# An antibody Fv against a Nocardia recombinase family protein

The target was a recombinase family protein from Nocardia, possibly one domain of it: MIMLTIPAAIGYVRSDISGLRQQWDEIQIRSVARRLGYTLAKTIVSGPYTENPVQRLIDTVQTREAEAVIVPSADHFDGEVPTELVAVADVITVSPEQTYARWIIPPDAPADMGSR

The starting Fv, numbered sequentially along each chain, was: VH: DVQLQESGPSLVKPSQTLSLTCSVTGDFNKGSYRSWIRKFPGNRLEYMGFVSYTGSTDYNPSLKSRISITRDTSKNQYYLDLNSVTTEDTATYYCANSSGDYWGQGTLVTVSA VL: DIVLTQSPATLSVTPGNSVSLSCRASQSIDNVLHWYQQKSHESPRLLIKYAKTLLSGIPSRFSGSGSGTDFTLSINSVETEDFGMYFCQQSFSSPETFGGGTKLEIK

In silico complex, binder last:
Amino acid sequence: MIMLTIPAAIGYVRSDISGLRQQWDEIQIRSVARRLGYTLAKTIVSGPYTENPVQRLIDTVQTREAEAVIVPSADHFDGEVPTELVAVADVITVSPEQTYARWIIPPDAPADMGSR
Amino acid sequence: DVQLQESGPSLVKPSQTLSLTCSVTGDFNKGSYRSWIRKFPGNRLEYMGFVSYTGSTDYNPSLKSRISITRDTSKNQYYLDLNSVTTEDTATYYCANSSGDYWGQGTLVTVSA
Amino acid sequence: DIVLTQSPATLSVTPGNSVSLSCRASQSIDNVLHWYQQKSHESPRLLIKYAKTLLSGIPSRFSGSGSGTDFTLSINSVETEDFGMYFCQQSFSSPETFGGGTKLEIK
């Protein structure tokens, strides 16, 4: 039997952004993952002094063969979802709920294509 | 280090809109959510809501019909508007970052005819 | 809404003695309970986050314990600067709520 049907997602949270609401943000990530049909493999928590947090997230996505990253909002990426992250996985924000789709964002894509 | 300071009128008439500003200086990207909390006479604290740097909001349901929290990132200022105030809105109003470790000094707003 | 009940409402203590302050939640909030100190005419000061984690710069005489519904803030050898109000806060569930406070005063 091959279990091919449940794609993996990685949660991502910056503890300095969530602050005291971190558990709430992690609960929302889990809820979105379940509703969208992902298995949440883990949630990565980065602090303000974490070195190269986006690259570490990319490495985890690739190691876990995750198809998506779920994050509370673009605030956790200092206001802008990294194009290098979207190159390796869908990025899903919780509030507002948006999907930055991996397949449709080549390096030179128009900026307005990331809002779907 | 982050510094927050509330400003606005200290007296508001019933039925008017209470409008306050939170000015943030220092490392203003740290704890990007900005919360508003108020303390009533009698030492009761109420969490009112927050706005994030990108504009996402979450409001206490008890205030949802009357509250608006906004920001101007170019000025690093965050705003509270509370509509249709009554004397029961008399309180000291604080802004705070999402980590809870930085608070403004608070501003007392009295709602009186 | 999750109700946090703090007891006692007022606690009188002689400096040098130790005290414990209680916060009880109306439902389990895991460890998502924070403690603040507020002195007269000052803003709240976060002492402890997530039930037990002491913030930088807070004296080691402060400690927190508990999980689920029952939480305790302990102050070993109370000092004169410790007098004031103490509030617990939960951020487990929206809306965030605060307890009614405990006043720590000199005996």
């Amino acid at each position: 039997m091959i279990m091919l049907t449940i794609p993996a997602a990685i949660g991502y949270v910056r503890s300095d952004i969530s602050g005291l609401r971190q558990q709430w943000d992690e609960i929302q990530i889990r809820s979105v993952a379940r509703r969208l049909g992902y298995t949440l493999a883990k949630t990565i928590v980065s602090g303000p002094y974490t070195e190269n947090p986006v690259q570490r997230l990319i490495d985890t996505v690739q190691t876990r063969e995750a198809e998506a990253v779920i994050v509370p909002s673009a605030d956790h990426f200092d206001g802008e979802v990294p194009t290098e992250l979207v190159a390796v996985a869908d990025v899903i924000t919780v509030s507002p709920e948006q999907t930055y789709a991996r397949w449709i964002i080549p390096p030179d894509a128009p900026a307005d294509m990331g809002s779907r | 280090d982050v510094q927050l300071q509330e400003s606005g009128p200290s007296l508001v008439k019933p039925s008017q809109t209470l409008s306050l500003t939170c000015s943030v200086t220092g490392d203003f990207n740290k704890g990007s959510y900005r919360s508003w909390i108020r303390k009533f006479p009698g030492n009761r604290l109420e969490y009112m809501g927050f706005v994030s740097y990108t504009g996402s909001t979450d409001y206490n349901p008890s205030l949802k019909s009357r509250i608006s929290i906004t920001r101007d990132t170019s000025k690093n200022q965050y705003y509270l508007d509370l509509n249709s105030v009554t004397t029961e809105d008399t309180a000291t109003y604080y802004c705070a970052n999402s980590s809870g470790d930085y608070w403004g000094q608070g501003t007392l707003v009295t709602v009186s005819a | 809404d999750i109700v946090l009940t703090q007891s006692p409402a007022t606690l009188s203590v002689t400096p040098g003695n130790s005290v414990s302050l209680s916060c009880r939640a109306s439902q389990s909030i895991d460890n998502v309970l924070h403690w603040y100190q507020q002195k007269s005419h000052e803003s709240p000061r976060l002492l402890i986050k997530y039930a037990k984690t002491l913030l930088s710069g807070i004296p080691s005489r402060f400690s927190g314990s508990g999980s689920g519904t029952d939480f305790t803030l302990s102050i070993n050898s109370v000092e004169t600067e410790d007098f004031g109000m103490y509030f617990c806060q939960q951020s487990f569930s929206s809306p965030e709520t605060f307890g009614g406070g405990t006043k720590l005063e000199i005996k």

All structures and effects on binding described here were computed predictions, not measurements.

## The loops around target L20, R21 and D75

The first design, heavy-chain T54A/S99I with light-chain S94W, was predicted to destabilize the complex greatly relative to the starting Fv, the initial reference. No reliable binding pose emerged. Heavy-chain T54 had hydrogen-bonded to target D75, which an alanine side chain cannot do. Heavy-chain S99, near target L20, and light-chain S94, against target W24, may also have lacked room to grow.

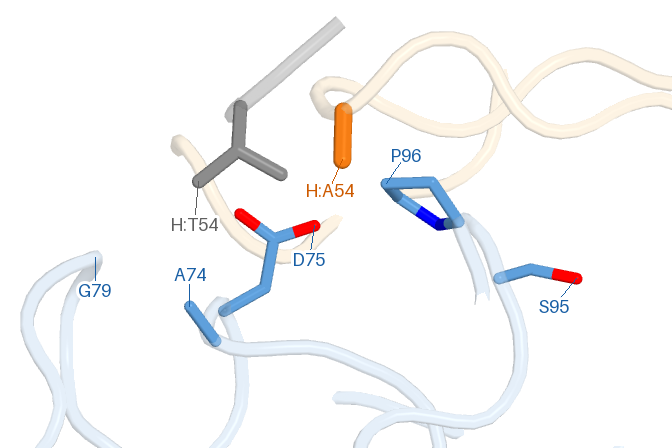
Heavy-chain T54A near target A74, D75 and G79, with the old side chain gray, the new one orange and target residues blue. Each close-up shows one of several predicted models, with close polar atoms joined by dashes; some don't hold up in repeat predictions, and the text doesn't count them.

Light-chain V32A/K49L/Q89I also brought a large predicted destabilization, with no dependable pose. V32 had rested against target Q23, while K49 and Q89 had only grazed target L20. Shortening the valine may have removed useful packing, although its effect could not be separated from the others.

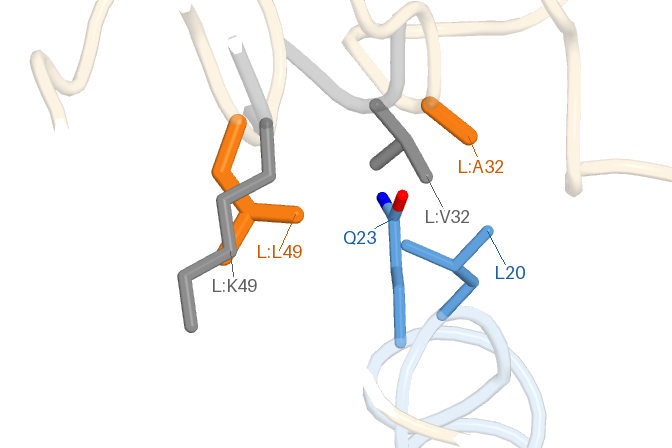
Light-chain V32A/K49L with target L20 and Q23.

Heavy-chain K30Y/S32A/Y33S was predicted to destabilize the complex severely, leaving the pose uncertain. K30 and S32 had made little or no target contact, whereas Y33 had lain against target I17 and R21. Losing that broad ring was the most plausible cause.

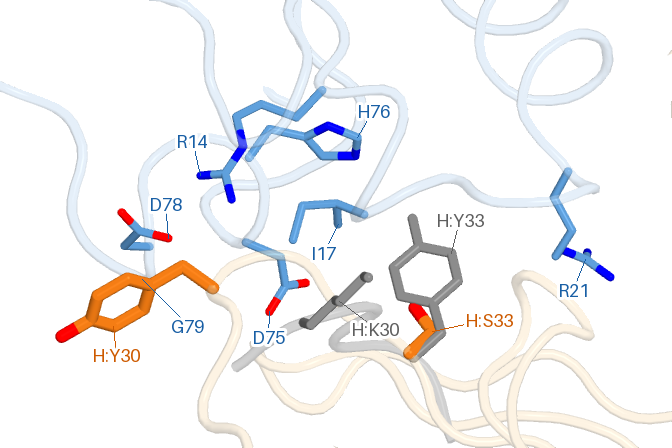
Heavy-chain K30Y/Y33S laid onto the reference pose, with target I17, R21 and D75.

With heavy-chain S32G/D58W/S98I, the predicted destabilization was again large, and no convincing pose remained. D58 had formed a salt bridge with target R21, which tryptophan cannot replace. S98 had hydrogen-bonded to the backbone of target I17 and L20, so close an approach that a branched isoleucine might not fit.

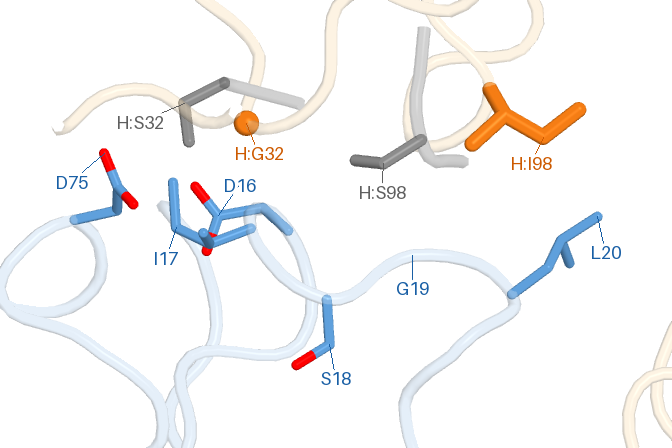
Heavy-chain S32G/S98I laid onto the reference pose, with target I17, G19 and L20.

Heavy-chain G31D with light-chain Y50H/S91D was predicted to destabilize the complex sharply and could not be placed reliably. Light-chain Y50 had hydrogen-bonded to the backbone of target G19, and light-chain S91 to that of target L20, which it also lay against. Putting a carboxylate beside a leucine probably carried a cost, since charged groups give up water reluctantly.

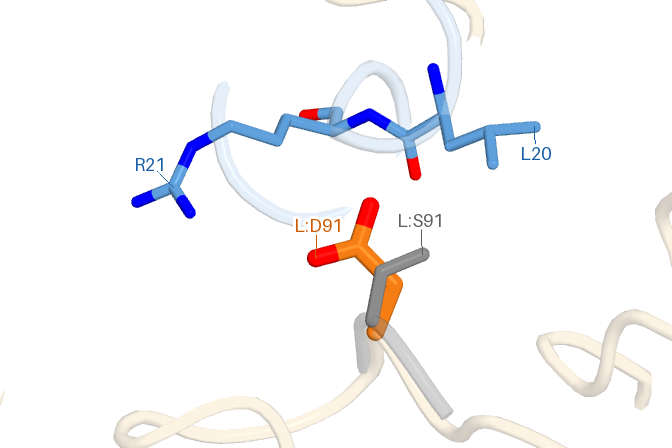
Light-chain S91D laid onto the reference pose, with target L20 and R21.

A large destabilization was also predicted for heavy-chain S98R/S99H with light-chain F92I, whose pose was unresolved. Both serines had sat close to the target stretch from D16 to L20, where larger residues could have crowded the backbone. The ring of light-chain F92 was also removed from beside target Q23.

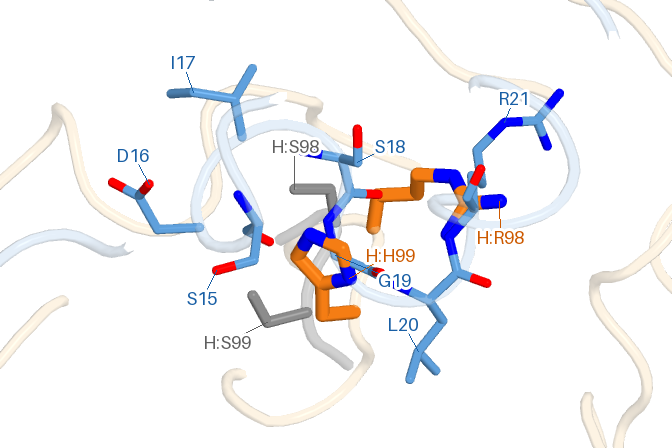
Heavy-chain S98R/S99H laid onto the reference pose, with target D16 through R21.

Heavy-chain N29I with light-chain S94P was predicted to destabilize the complex greatly, again without a trustworthy pose. Heavy-chain N29 had only brushed target I17, while light-chain S94 had touched target W24. Proline restricts the backbone and might have reshaped CDR-L3, but the contacts did not settle the cause.

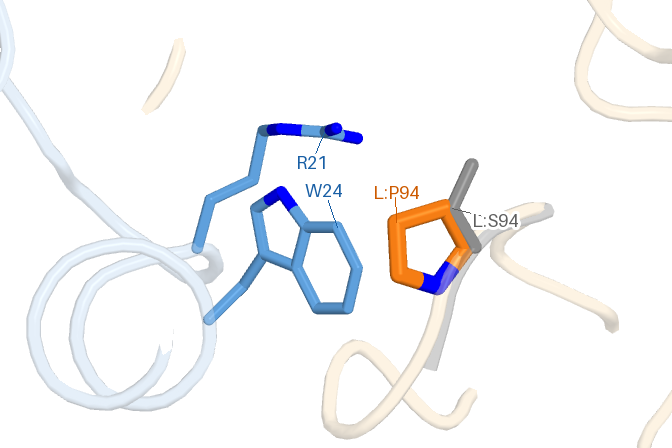
Light-chain S94P laid onto the reference pose, with target R21 and W24.

## The light chain at target L20 and Q23

Light-chain I29V/V32S/S91T was predicted to stabilize the complex and became the reference. S32 hydrogen-bonded to target Q23, where valine had offered only nonpolar contact, and V29 just reached the same residue. T91 preserved both the packing against target L20 and the hydrogen bond to its backbone. A hydroxyl suits a glutamine amide, and threonine's extra methyl suits a leucine, so either replacement could have helped.

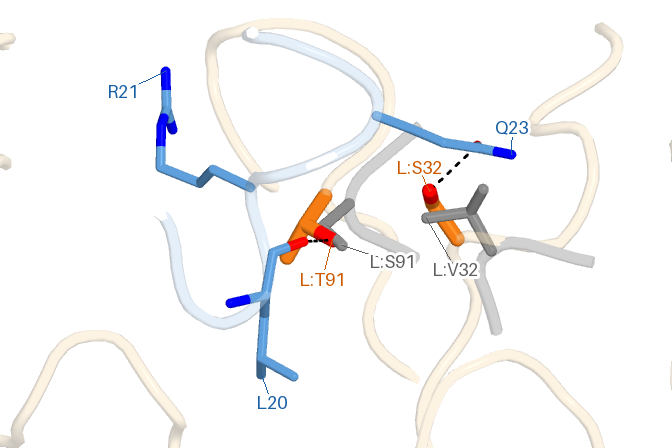
Light-chain V32S/S91T with target L20, R21 and Q23.

## The heavy chain at target D75, D78 and S95

For heavy-chain G31Y/S56Q, the prediction was a large stabilization, and this design became the reference. G31 had scarcely reached target I17 and D75. Y31 covered target D75, D78 and G79 and hydrogen-bonded to the D78 backbone. Q56 lay against target S73 and S95, where serine had only skimmed S95 and P96. Both replacements apparently filled unused space, and heavy-chain D58 also gained contact with target W24.

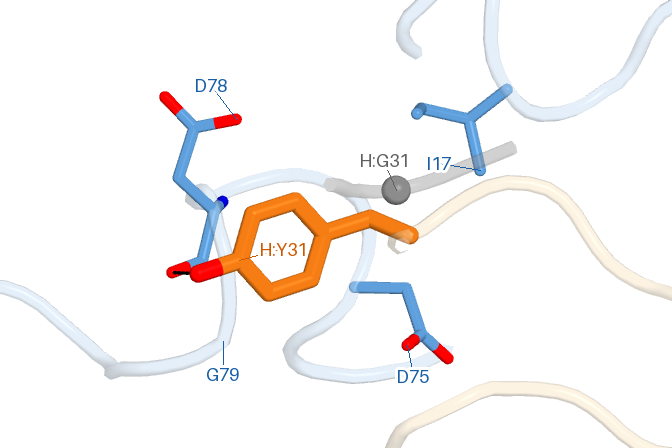
Heavy-chain G31Y with target I17, D75, D78 and G79.

## Aromatic and polar contacts across both chains

Heavy-chain Y53G with light-chain Y50W/F92L was predicted to stabilize the complex and was carried forward as the reference. Light-chain W50 gave up tyrosine's hydrogen bonds to the backbone of target G19 and L20 but spread across target L20, Q22 and Q23. Light-chain L92 kept the contacts with target Q23 and I27. Heavy-chain G53 still bonded to target D75 through its backbone, which needs no side chain.

Nearby, heavy-chain Y33 gained a backbone hydrogen bond with target I17 and contact with target D25, while heavy-chain S98 lost its bond to I17. The benefit may therefore have come from an overall resettling as well as from the larger ring.

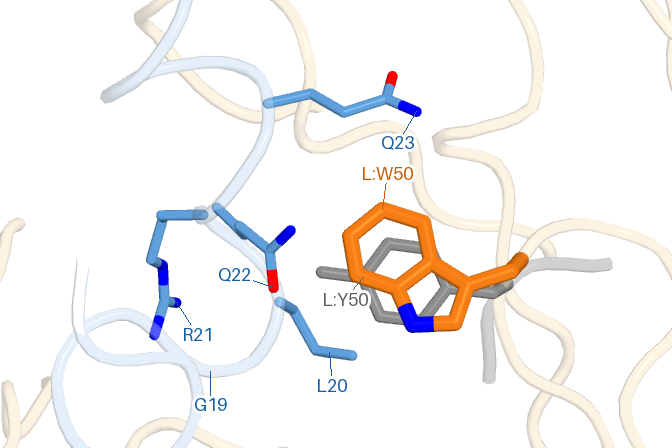
Light-chain Y50W with target G19, L20, Q22 and Q23.

Heavy-chain Y31F/T54N/N97P was predicted to destabilize the complex. F31 covered the same target residues as tyrosine but lost the hydrogen bond to the D78 backbone. N54 kept its backbone bond to target D75 but not threonine's side-chain bond, and P97 lost a faint contact with target R21. The pattern suggested that the two hydroxyls mattered, though neither was tested alone.

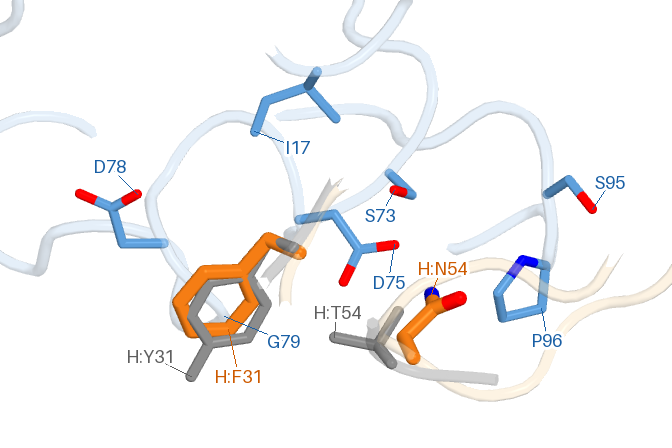
Heavy-chain Y31F/T54N with target D75, D78 and G79.

Destabilization was likewise predicted for heavy-chain Q56E with light-chain T91S/L92F. Heavy-chain E56 retained the contacts with target S95 and P96, and light-chain S91 those with target L20, so the contacts explained little at either position. Light-chain F92 lost target Q23, and heavy-chain F50 and D58 lost target W24. D58 formed a salt bridge with target R21, evidently not enough to compensate.

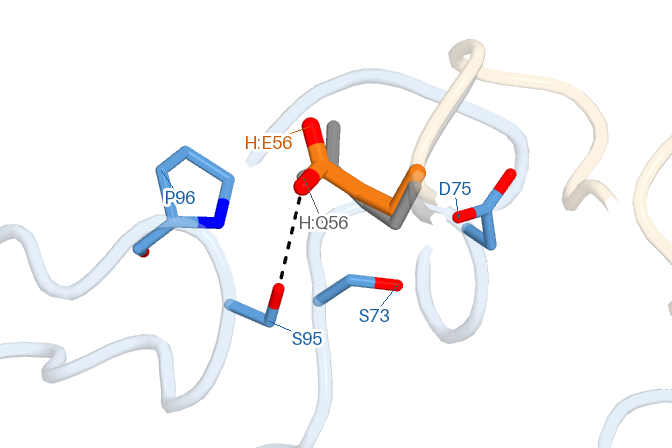
Heavy-chain Q56E with target S73, D75, S95 and P96.

## The surface around target I17 and R21

Heavy-chain Y33W/G53K was predicted to destabilize the complex strongly. Y33 had contacted target I17, S18, R21 and D25, with hydrogen bonds to D25, H76 and the I17 backbone. W33 retained only R21, and K53 lost the backbone bond to target D75. Heavy-chain Y31 also came away from target D75 and G79, suggesting that the added bulk displaced neighboring contacts.

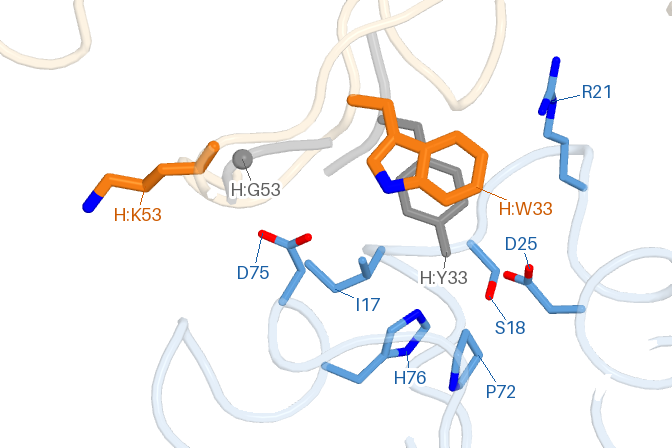
Heavy-chain Y33W/G53K with target I17, R21, D25, D75 and H76.

Heavy-chain Y33S with light-chain S32H/L92V produced a large predicted destabilization and no credible pose. Serine was probably too short to span the tyrosine's contacts. The other replacements altered light-chain S32, which had bonded to target Q23, and shortened light-chain L92, which had reached target Q23 and I27.

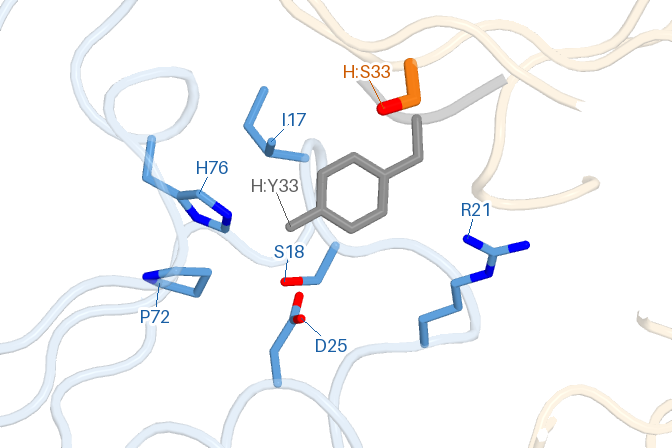
Heavy-chain Y33S with target I17, R21, D25 and H76.

Heavy-chain Y31M/S32A with light-chain S32T was predicted to destabilize the complex by a wide margin. Heavy-chain M31 made no lasting contact where tyrosine had covered target D75, D78 and G79, and light-chain T32 lost the hydrogen bond to target Q23. Heavy-chain A32 still touched target I17, but neighboring Y33 no longer did. A flexible methionine seemed a poor substitute for a rigid ring with a polar tip.

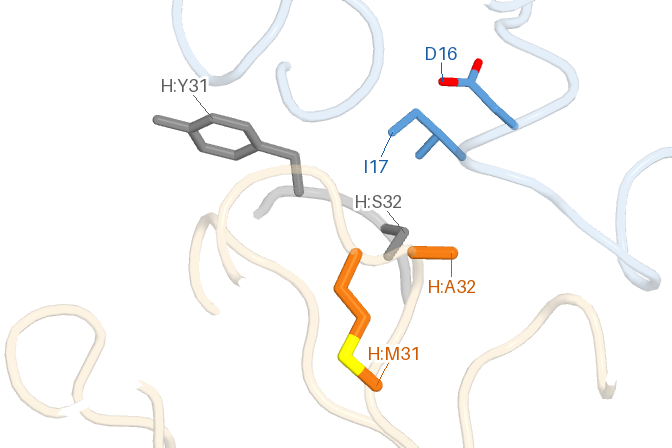
Heavy-chain Y31M/S32A with target D16 and I17, the reference binder laid onto the new pose.

For heavy-chain S98T with light-chain N31H/S94V, the prediction was a less stable complex. Heavy-chain T98 kept the backbone bond to target L20 and added contact with target R21, while light-chain V94 still met target W24. However, light-chain H31 lost the hydrogen bond to target Q23, although light-chain D30 gained one. Heavy-chain S32 and Y33 also loosened their hold on target I17, perhaps outweighing the gains.

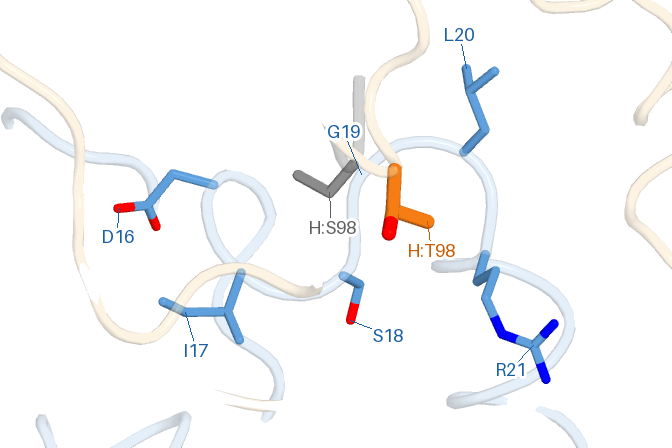
Heavy-chain S98T with target I17, L20 and R21.

Heavy-chain Y33M with light-chain T91M/E96D was predicted to destabilize the complex. Heavy-chain M33 touched target S18 and R21 but made none of tyrosine's hydrogen bonds. Light-chain M91 stayed against target L20 without bonding to its backbone, and the shorter light-chain D96 kept the salt bridge to target R21 but lost the packing. Nonpolar contact apparently could not make up for the missing hydroxyls.

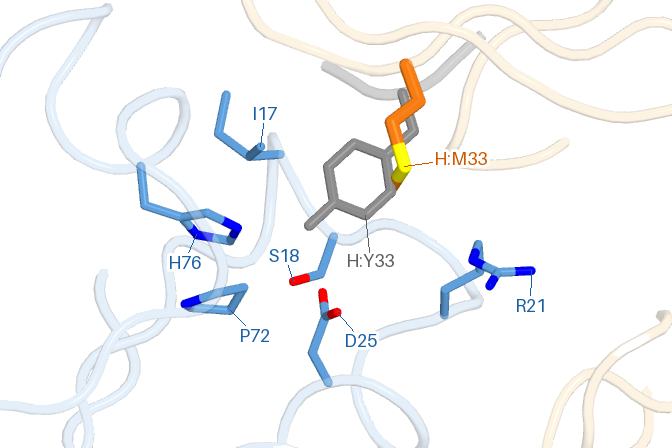
Heavy-chain Y33M with target S18, R21, D25 and H76.

## The whole interface

The best design carried heavy-chain G31Y/Y53G/S56Q and light-chain I29V/V32S/Y50W/S91T/F92L. It was predicted to form a much more stable complex than the starting Fv, with a confidently modelled interface.

Its sequence was: VH: DVQLQESGPSLVKPSQTLSLTCSVTGDFNKYSYRSWIRKFPGNRLEYMGFVSGTGQTDYNPSLKSRISITRDTSKNQYYLDLNSVTTEDTATYYCANSSGDYWGQGTLVTVSA VL: DIVLTQSPATLSVTPGNSVSLSCRASQSVDNSLHWYQQKSHESPRLLIKWAKTLLSGIPSRFSGSGSGTDFTLSINSVETEDFGMYFCQQTLSSPETFGGGTKLEIK

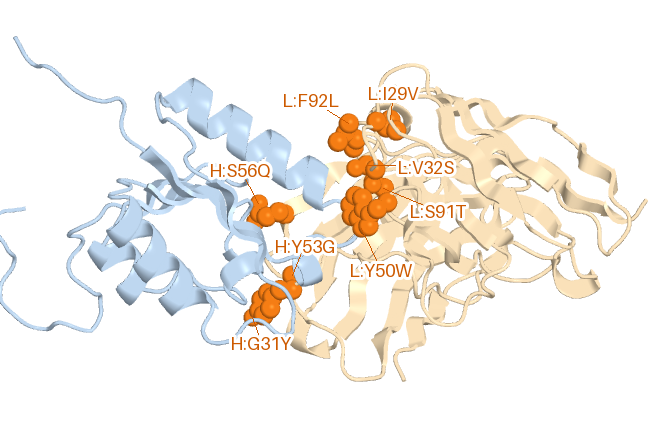
The whole final complex, with the target pale blue, the binder pale orange and side chains that differ from the start as orange spheres.

Although no replacement was tested alone, the predictions favored side chains that combined packing with a hydrogen bond. On the heavy chain, these were Y33 across target I17, R21, D25 and H76, Y31 at target D78, T54 at target D75 and Q56 at target S95. Small residues suited heavy-chain positions 53 and 98, which bonded through their backbones.

On the light chain, the predictions favored broad W50 and hydroxyl-bearing T91 around target L20, small polar N31 and S32 at target Q23, nonpolar L92 at target Q23 and I27, and acidic E96 at target R21.

They disfavored designs that replaced either CDR-H1 tyrosine, removed hydroxyls from heavy-chain 54 or light-chain 91, or crowded heavy-chain 98 and 99. Gaining a salt bridge from heavy-chain D58 to target R21 never offset the accompanying losses in predicted stability.